Target, the vancomycin resistance protein from Brevibacillus: MTALLFSGWTHALSVPAFALDTAELSLTEQREAFLDKMDIKDKDVLGFYHTTMKDSTDARKHNIKKAMKKINNEKIAPQAVFSYNKEVGNSNLEEDGWKQAGVILNGQLTDDFGGGICQVSSTLYNATAEAGMTIVERHNHSKSVGYVPAGQDATVAFGVLDFQFQNPYDFPVKVKAKTYKDSDVVIAIVRA

Starting minibinder: MKFDLDDPEEKKEILALLGKDKRQLIAYRAQGKLNSPEAEAIIKEFISLFDQYMEGKGLIDFKQ

This is the structural model for those sequences.
Amino acid sequence: MTALLFSGWTHALSVPAFALDTAELSLTEQREAFLDKMDIKDKDVLGFYHTTMKDSTDARKHNIKKAMKKINNEKIAPQAVFSYNKEVGNSNLEEDGWKQAGVILNGQLTDDFGGGICQVSSTLYNATAEAGMTIVERHNHSKSVGYVPAGQDATVAFGVLDFQFQNPYDFPVKVKAKTYKDSDVVIAIVRA
Amino acid sequence: MKFDLDDPEEKKEILALLGKDKRQLIAYRAQGKLNSPEAEAIIKEFISLFDQYMEGKGLIDFKQ
């Protein structure tokens, strides 16, 4: 009886590696599971990084997903400079679908910022650093944040603080940015 | 410099300082001087105030 249940496990590929809880996998295994979900061949990846929003508010998760969609599939030609603020736009504008976490009143704020935007820029920074991109502008928070190791953040504020990188290669690259399970924030820099 | 964002007057003050620093940094960027020592000092102040404001709004959680 017990052996038949184990045999069922071995005959069933109903739980592929990519459906497993990635928190129990090594970093290398997590990378490969996410790259497979993204339909990206490992040979094309120049840089990869992921963070989590699992404990974020719904408003913060919404903003993260929106910023990820805005940078997803952005192609950067040889020697071109990517600007995070240019691609994401003004995250303080509710009419553009950004949500303010924890505060509704905005009549007295002219620069109300969307929560989660700095987590996306920080995830992107780490992927671009692994990819060998030339960092043009980057700023750190004054304190450590929870979603990246100390000193590995990239703080942005629309119109003021930007994250910028240049593609130093003689071939184009592309940003691949996806979220999964309302939790995983995944960015790869790929040869385009 | 530390602000209590539950105090409406201190909230007004931090926003005024953020606005002042923002205007100065926009000008430095337009002049290509964002890497100057003067701009760097303003960036440091802006980040300190920005982080306080964002933490007070619950938009960023910092480790201590």

All structures and all effects on binding described here were predictions, not measurements.

## Variant 1

K22->M ranked about level with the starting design, which remained the current lead. On the binder's first helix, K22 had formed a salt bridge with target D111 and rested against V160. In a shifted pose, methionine lay against target V160 and A101, while binder K2 came near the similarly charged target K143. The salt bridge appeared dispensable.

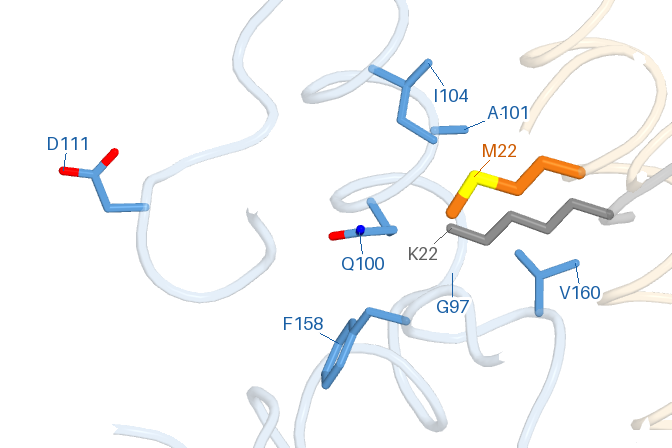
K22->M, with the old side chain in gray, the new one in orange, and target residues including A101, D111 and V160 in blue. The close-ups each come from a single predicted structure, whose polar contacts are dashed; the text goes by what most predictions agree on, which may be fewer bonds.

## Variant 2

D4->N/F50->R ranked far lower. Binder loop residue D4 had no stable partner, whereas F50, on the second helix, had lain against target F113 and A157. The variant could not be placed reliably on the target, and neither change could be blamed alone.

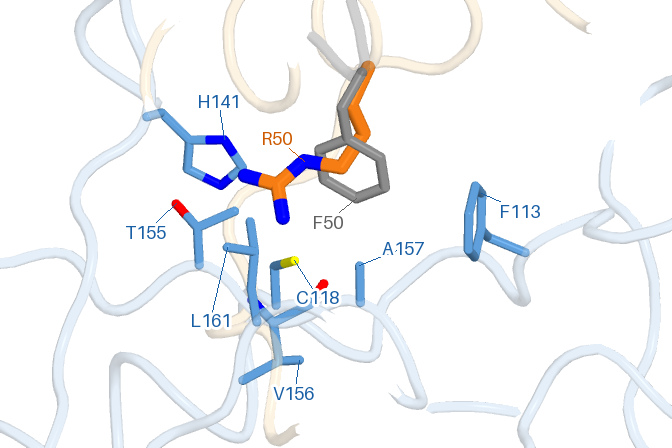
F50->R overlaid on the earlier pose, near target F113, T155 and A157.

## Variant 3

With R29->E, the design ranked much lower. This first-helix arginine had made a salt bridge with target E137 and a hydrogen bond to the V160 backbone. No dependable pose remained, probably because glutamate could supply neither interaction and would face another acid.

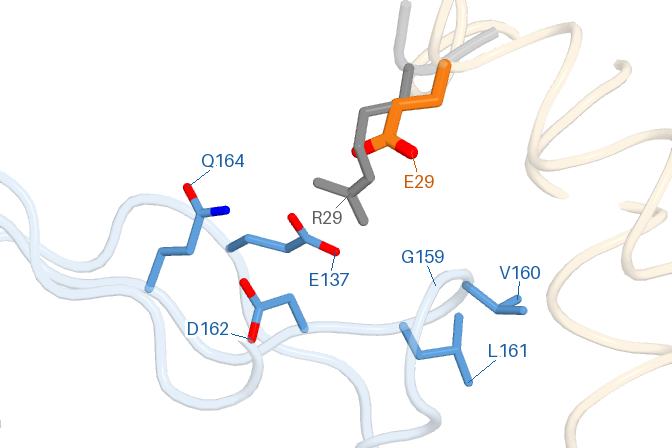
R29->E beside target E137, V160 and D162.

## Variant 4

L15->V/D51->I also ranked far lower, with its placement uncertain. On the first helix, L15 had only grazed target Q108 and L109. On the second, D51 had hydrogen-bonded to target H141 and to both the side chain and backbone of S142. Isoleucine cannot make those bonds, so it was the likelier cause, though it was not tested alone.

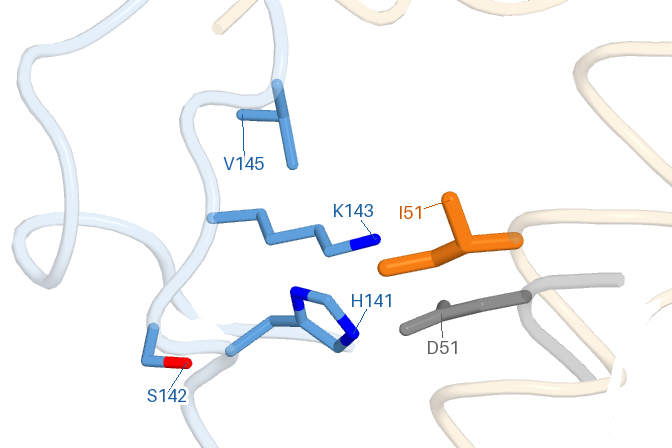
D51->I beside target H141, S142 and K143.

## Variant 5

R29->A ranked far lower than the current lead and gave no reliable pose. Alanine removed the arginine's links to target E137 and V160 without adding a negative charge, suggesting that losing them was damaging even without repulsion.

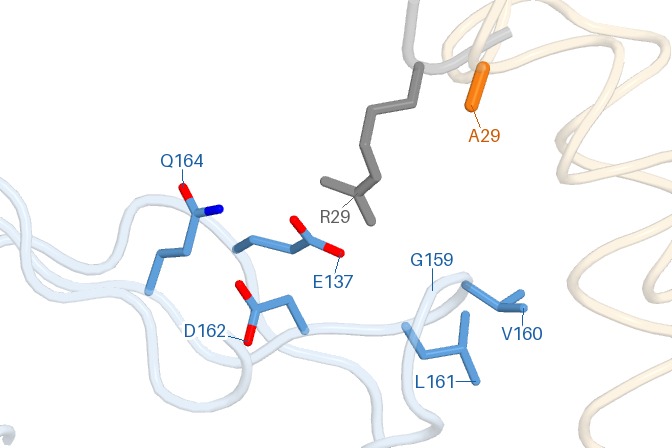
R29->A with target E137 and V160.

## Variant 6

A much lower ranking followed R29->M, again without a convincing complex. Methionine kept much of arginine's length but had no way to pair with target E137 or donate a hydrogen bond to V160. Together, the three replacements pointed to a need for arginine's charged, hydrogen-bonding tip.

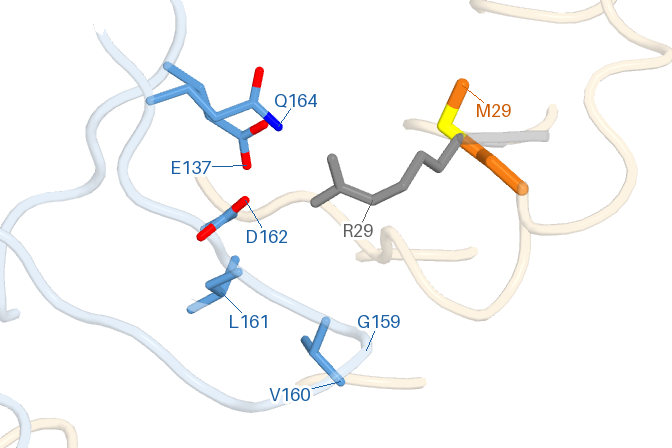
R29->M with target E137, V160 and L161.

## Variant 7

The pair F50->Y/F62->D ranked far lower, and its pose was unresolved. Tyrosine added a hydroxyl to the ring that had met target F113 and A157. In the binder's C-terminal loop, aspartate replaced a ring that had nestled against target H141, K143 and V145. Either change could have disturbed nonpolar packing.

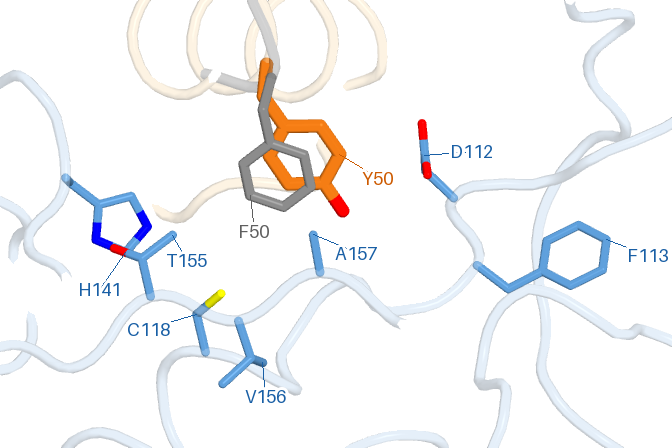
F50->Y near target F113, H141 and A157.

## Variant 8

On its own, F62->Q ranked far lower. Without the ring against target H141, K143 and V145, the binder had no trustworthy placement. A neutral polar residue was enough to do this, implying that the site favored a large hydrophobic group and that losing F62 could have explained the previous result.

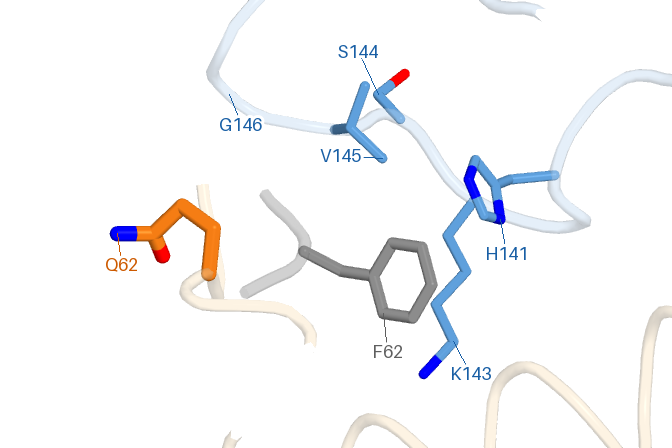
F62->Q overlaid on the earlier pose, near target H141, K143 and V145.

## Variant 9

F50->R/M54->A ranked higher and became the current lead. Both second-helix positions kept contact with target F113. R50 gave up the packing against target A157 but gained hydrogen bonds to T155 and the V156 backbone. The pose shifted, and binder D51 lost its hydrogen bond to target H141 while settling against S142.

The same arginine had fared poorly in variant 2, alongside binder N4 and M54. The smaller alanine may have given it room, but no variant separated these effects.

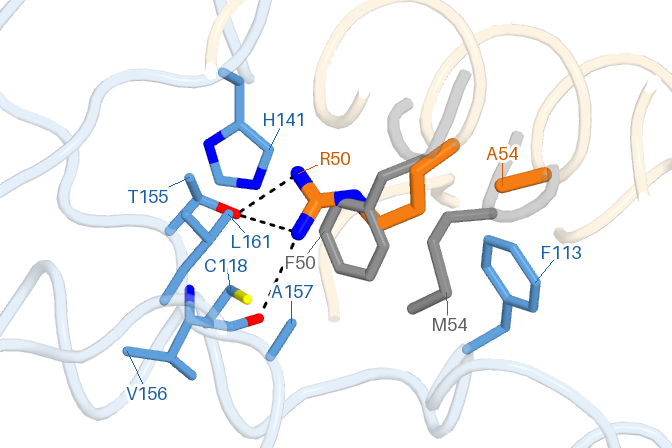
F50->R/M54->A with target F113, T155 and V156.

## Variant 10

Made on the new lead, R50->M ranked much lower and left the pose in doubt. Methionine could in principle still cover target F113, but could not replace the hydrogen bonds to T155 and V156. With neither those bonds nor the original aromatic ring, it probably offered too little.

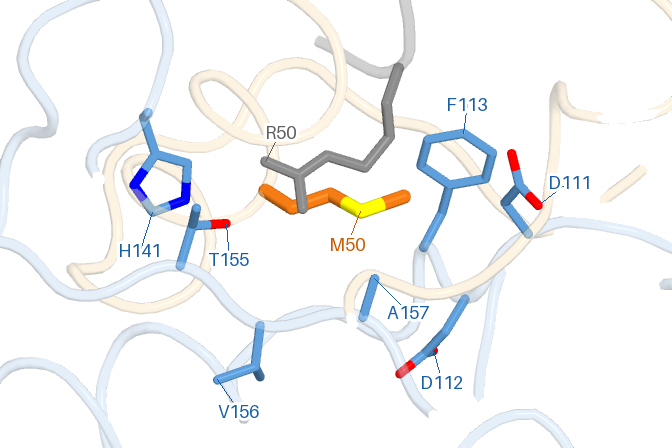
R50->M overlaid on the earlier pose, near target F113, T155 and V156.

## Variant 11

K22->D/A54->V ranked far lower, yielding no credible complex. In the current lead, K22 touched target V160 and A54 touched target F113. Aspartate may have been repelled by nearby target D111, while branched valine suits a helix less well and may have crowded F113. Their separate costs were unknown.

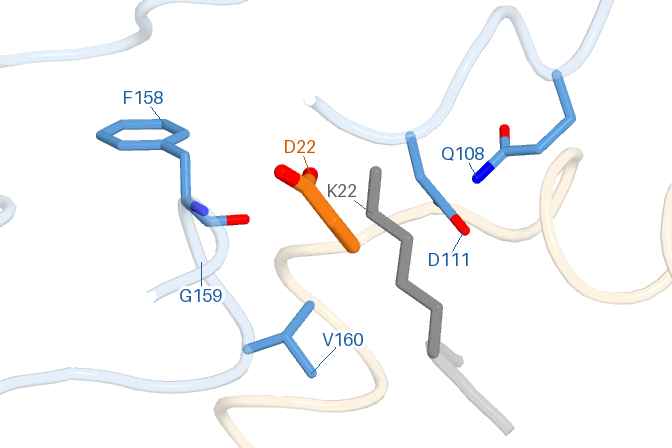
K22->D overlaid on the earlier pose, near target D111 and V160.

## Variant 12

The ranking was far lower for I43->P/Y53->S, which could not be positioned with confidence. On the second helix, I43 had sat against target H139 and L161, while Y53 only brushed F113. Proline plausibly distorted the helix, although the loss of tyrosine may also have mattered.

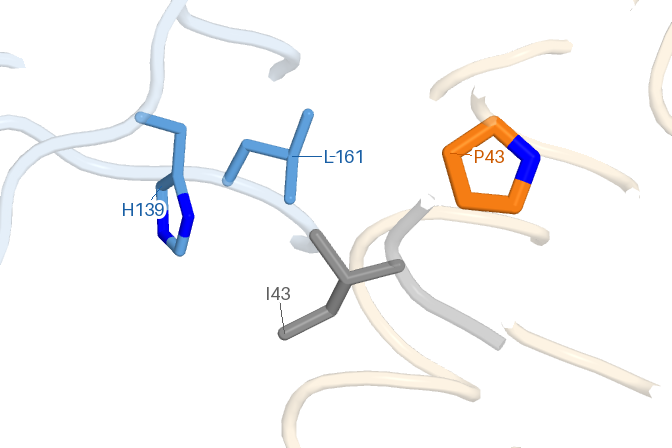
I43->P overlaid on the earlier pose, beside target H139 and L161.

## Variant 13

L25->V ranked much lower, with no reliable pose. Leucine had reached from the first helix to target V160. Valine is also hydrophobic, so its shorter reach or weaker preference for helices was the likely problem.

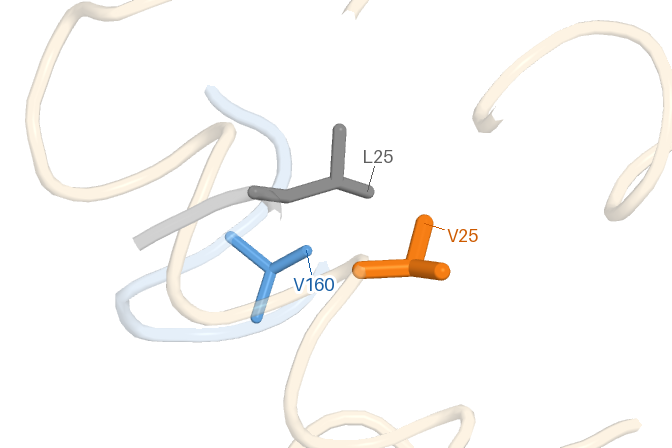
L25->V overlaid on the earlier pose, beside target V160.

## Variant 14

I43->Y/E55->Q left the design ranked far lower and its placement unclear. Tyrosine may have been too bulky for isoleucine's spot against target H139 and L161. Farther along the second helix, glutamine removed the charge behind E55's salt bridge with target K143. Either could have been responsible.

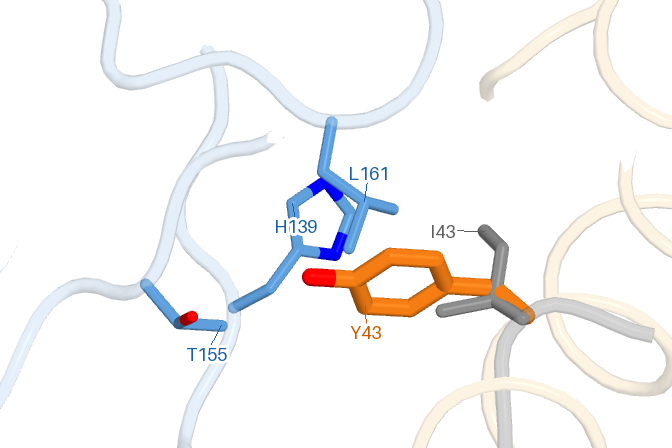
I43->Y overlaid on the earlier pose, near target H139, T155 and L161.

## Variant 15

D61->K ranked higher and was carried forward into the current lead. This loop position lay at the edge of the interface: aspartate had skimmed target R60, and lysine only just reached target G146. Such faint contacts did not explain the gain.

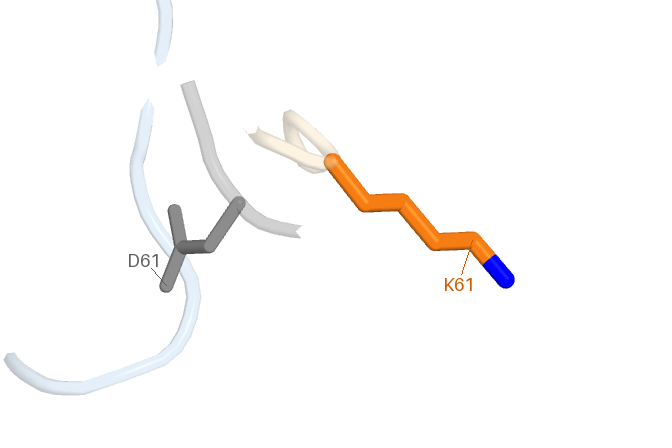
D61->K, with the old binder overlaid on the new pose and no target residue close enough to draw.

## Variant 16

I60->K ranked far lower than the current lead. The loop isoleucine had leaned on target F113, whereas lysine found no lasting partner. As the pose moved, binder R50 and A54 also lost F113, and binder F62 lost target H141. The isoleucine seemed to hold a wider cluster of contacts together.

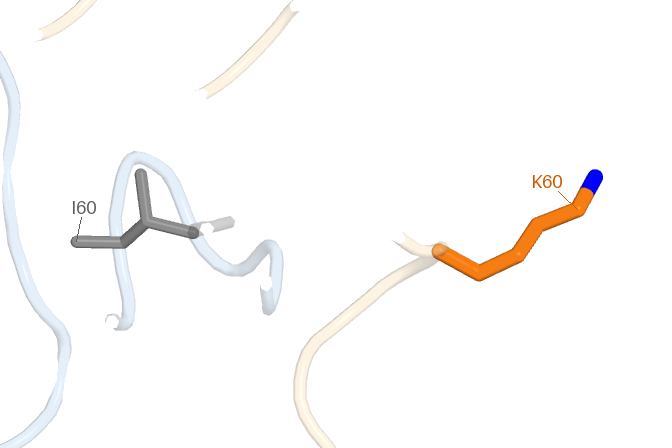
I60->K, with the old binder overlaid on the new pose and no target residue within drawing range.

## The final design and what the target favored

The best design was variant 15, which carried F50->R/M54->A/D61->K, ranked far higher than the start and had a confidently predicted interface.

Final sequence: MKFDLDDPEEKKEILALLGKDKRQLIAYRAQGKLNSPEAEAIIKEFISLRDQYAEGKGLIKFKQ

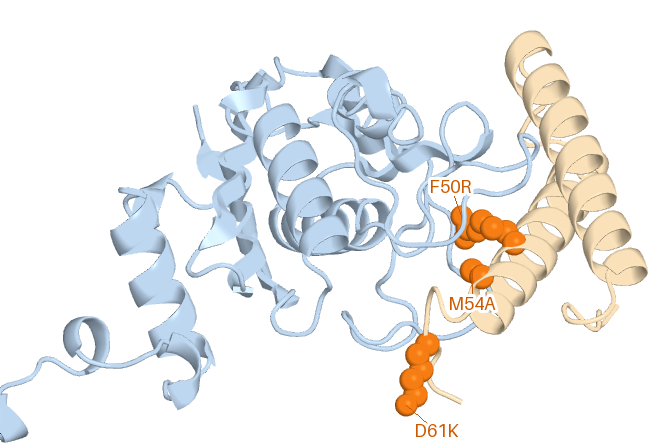
The final complex, with the target in pale blue, the binder in pale orange and the side chains that differ from the start as orange spheres.

On the binder's first helix, the predictions favored arginine at 29, linking target E137 to the V160 backbone, and leucine at 25 against target V160. Binder position 22 tolerated methionine in the starting design.

On the second helix, they favored arginine at 50 together with alanine at 54, covering target F113 while the arginine hydrogen-bonded to T155 and V156. The best model also kept hydrophobic I43, F46 and I47 around target L161, D51 bonded to target S142, and E55 paired with target K143, though none of these was changed in isolation.

In the C-terminal loop, the predictions favored hydrophobic I60 against target F113, aromatic F62 against target F113, H141, K143 and V145, and lysine over aspartate at 61. Binder K63 kept a backbone hydrogen bond to target S144.

The clearest changes to avoid, by these predictions, were removing the positive charge of binder R29, shortening L25, replacing R50 with methionine, and putting polar side chains at 60 or 62.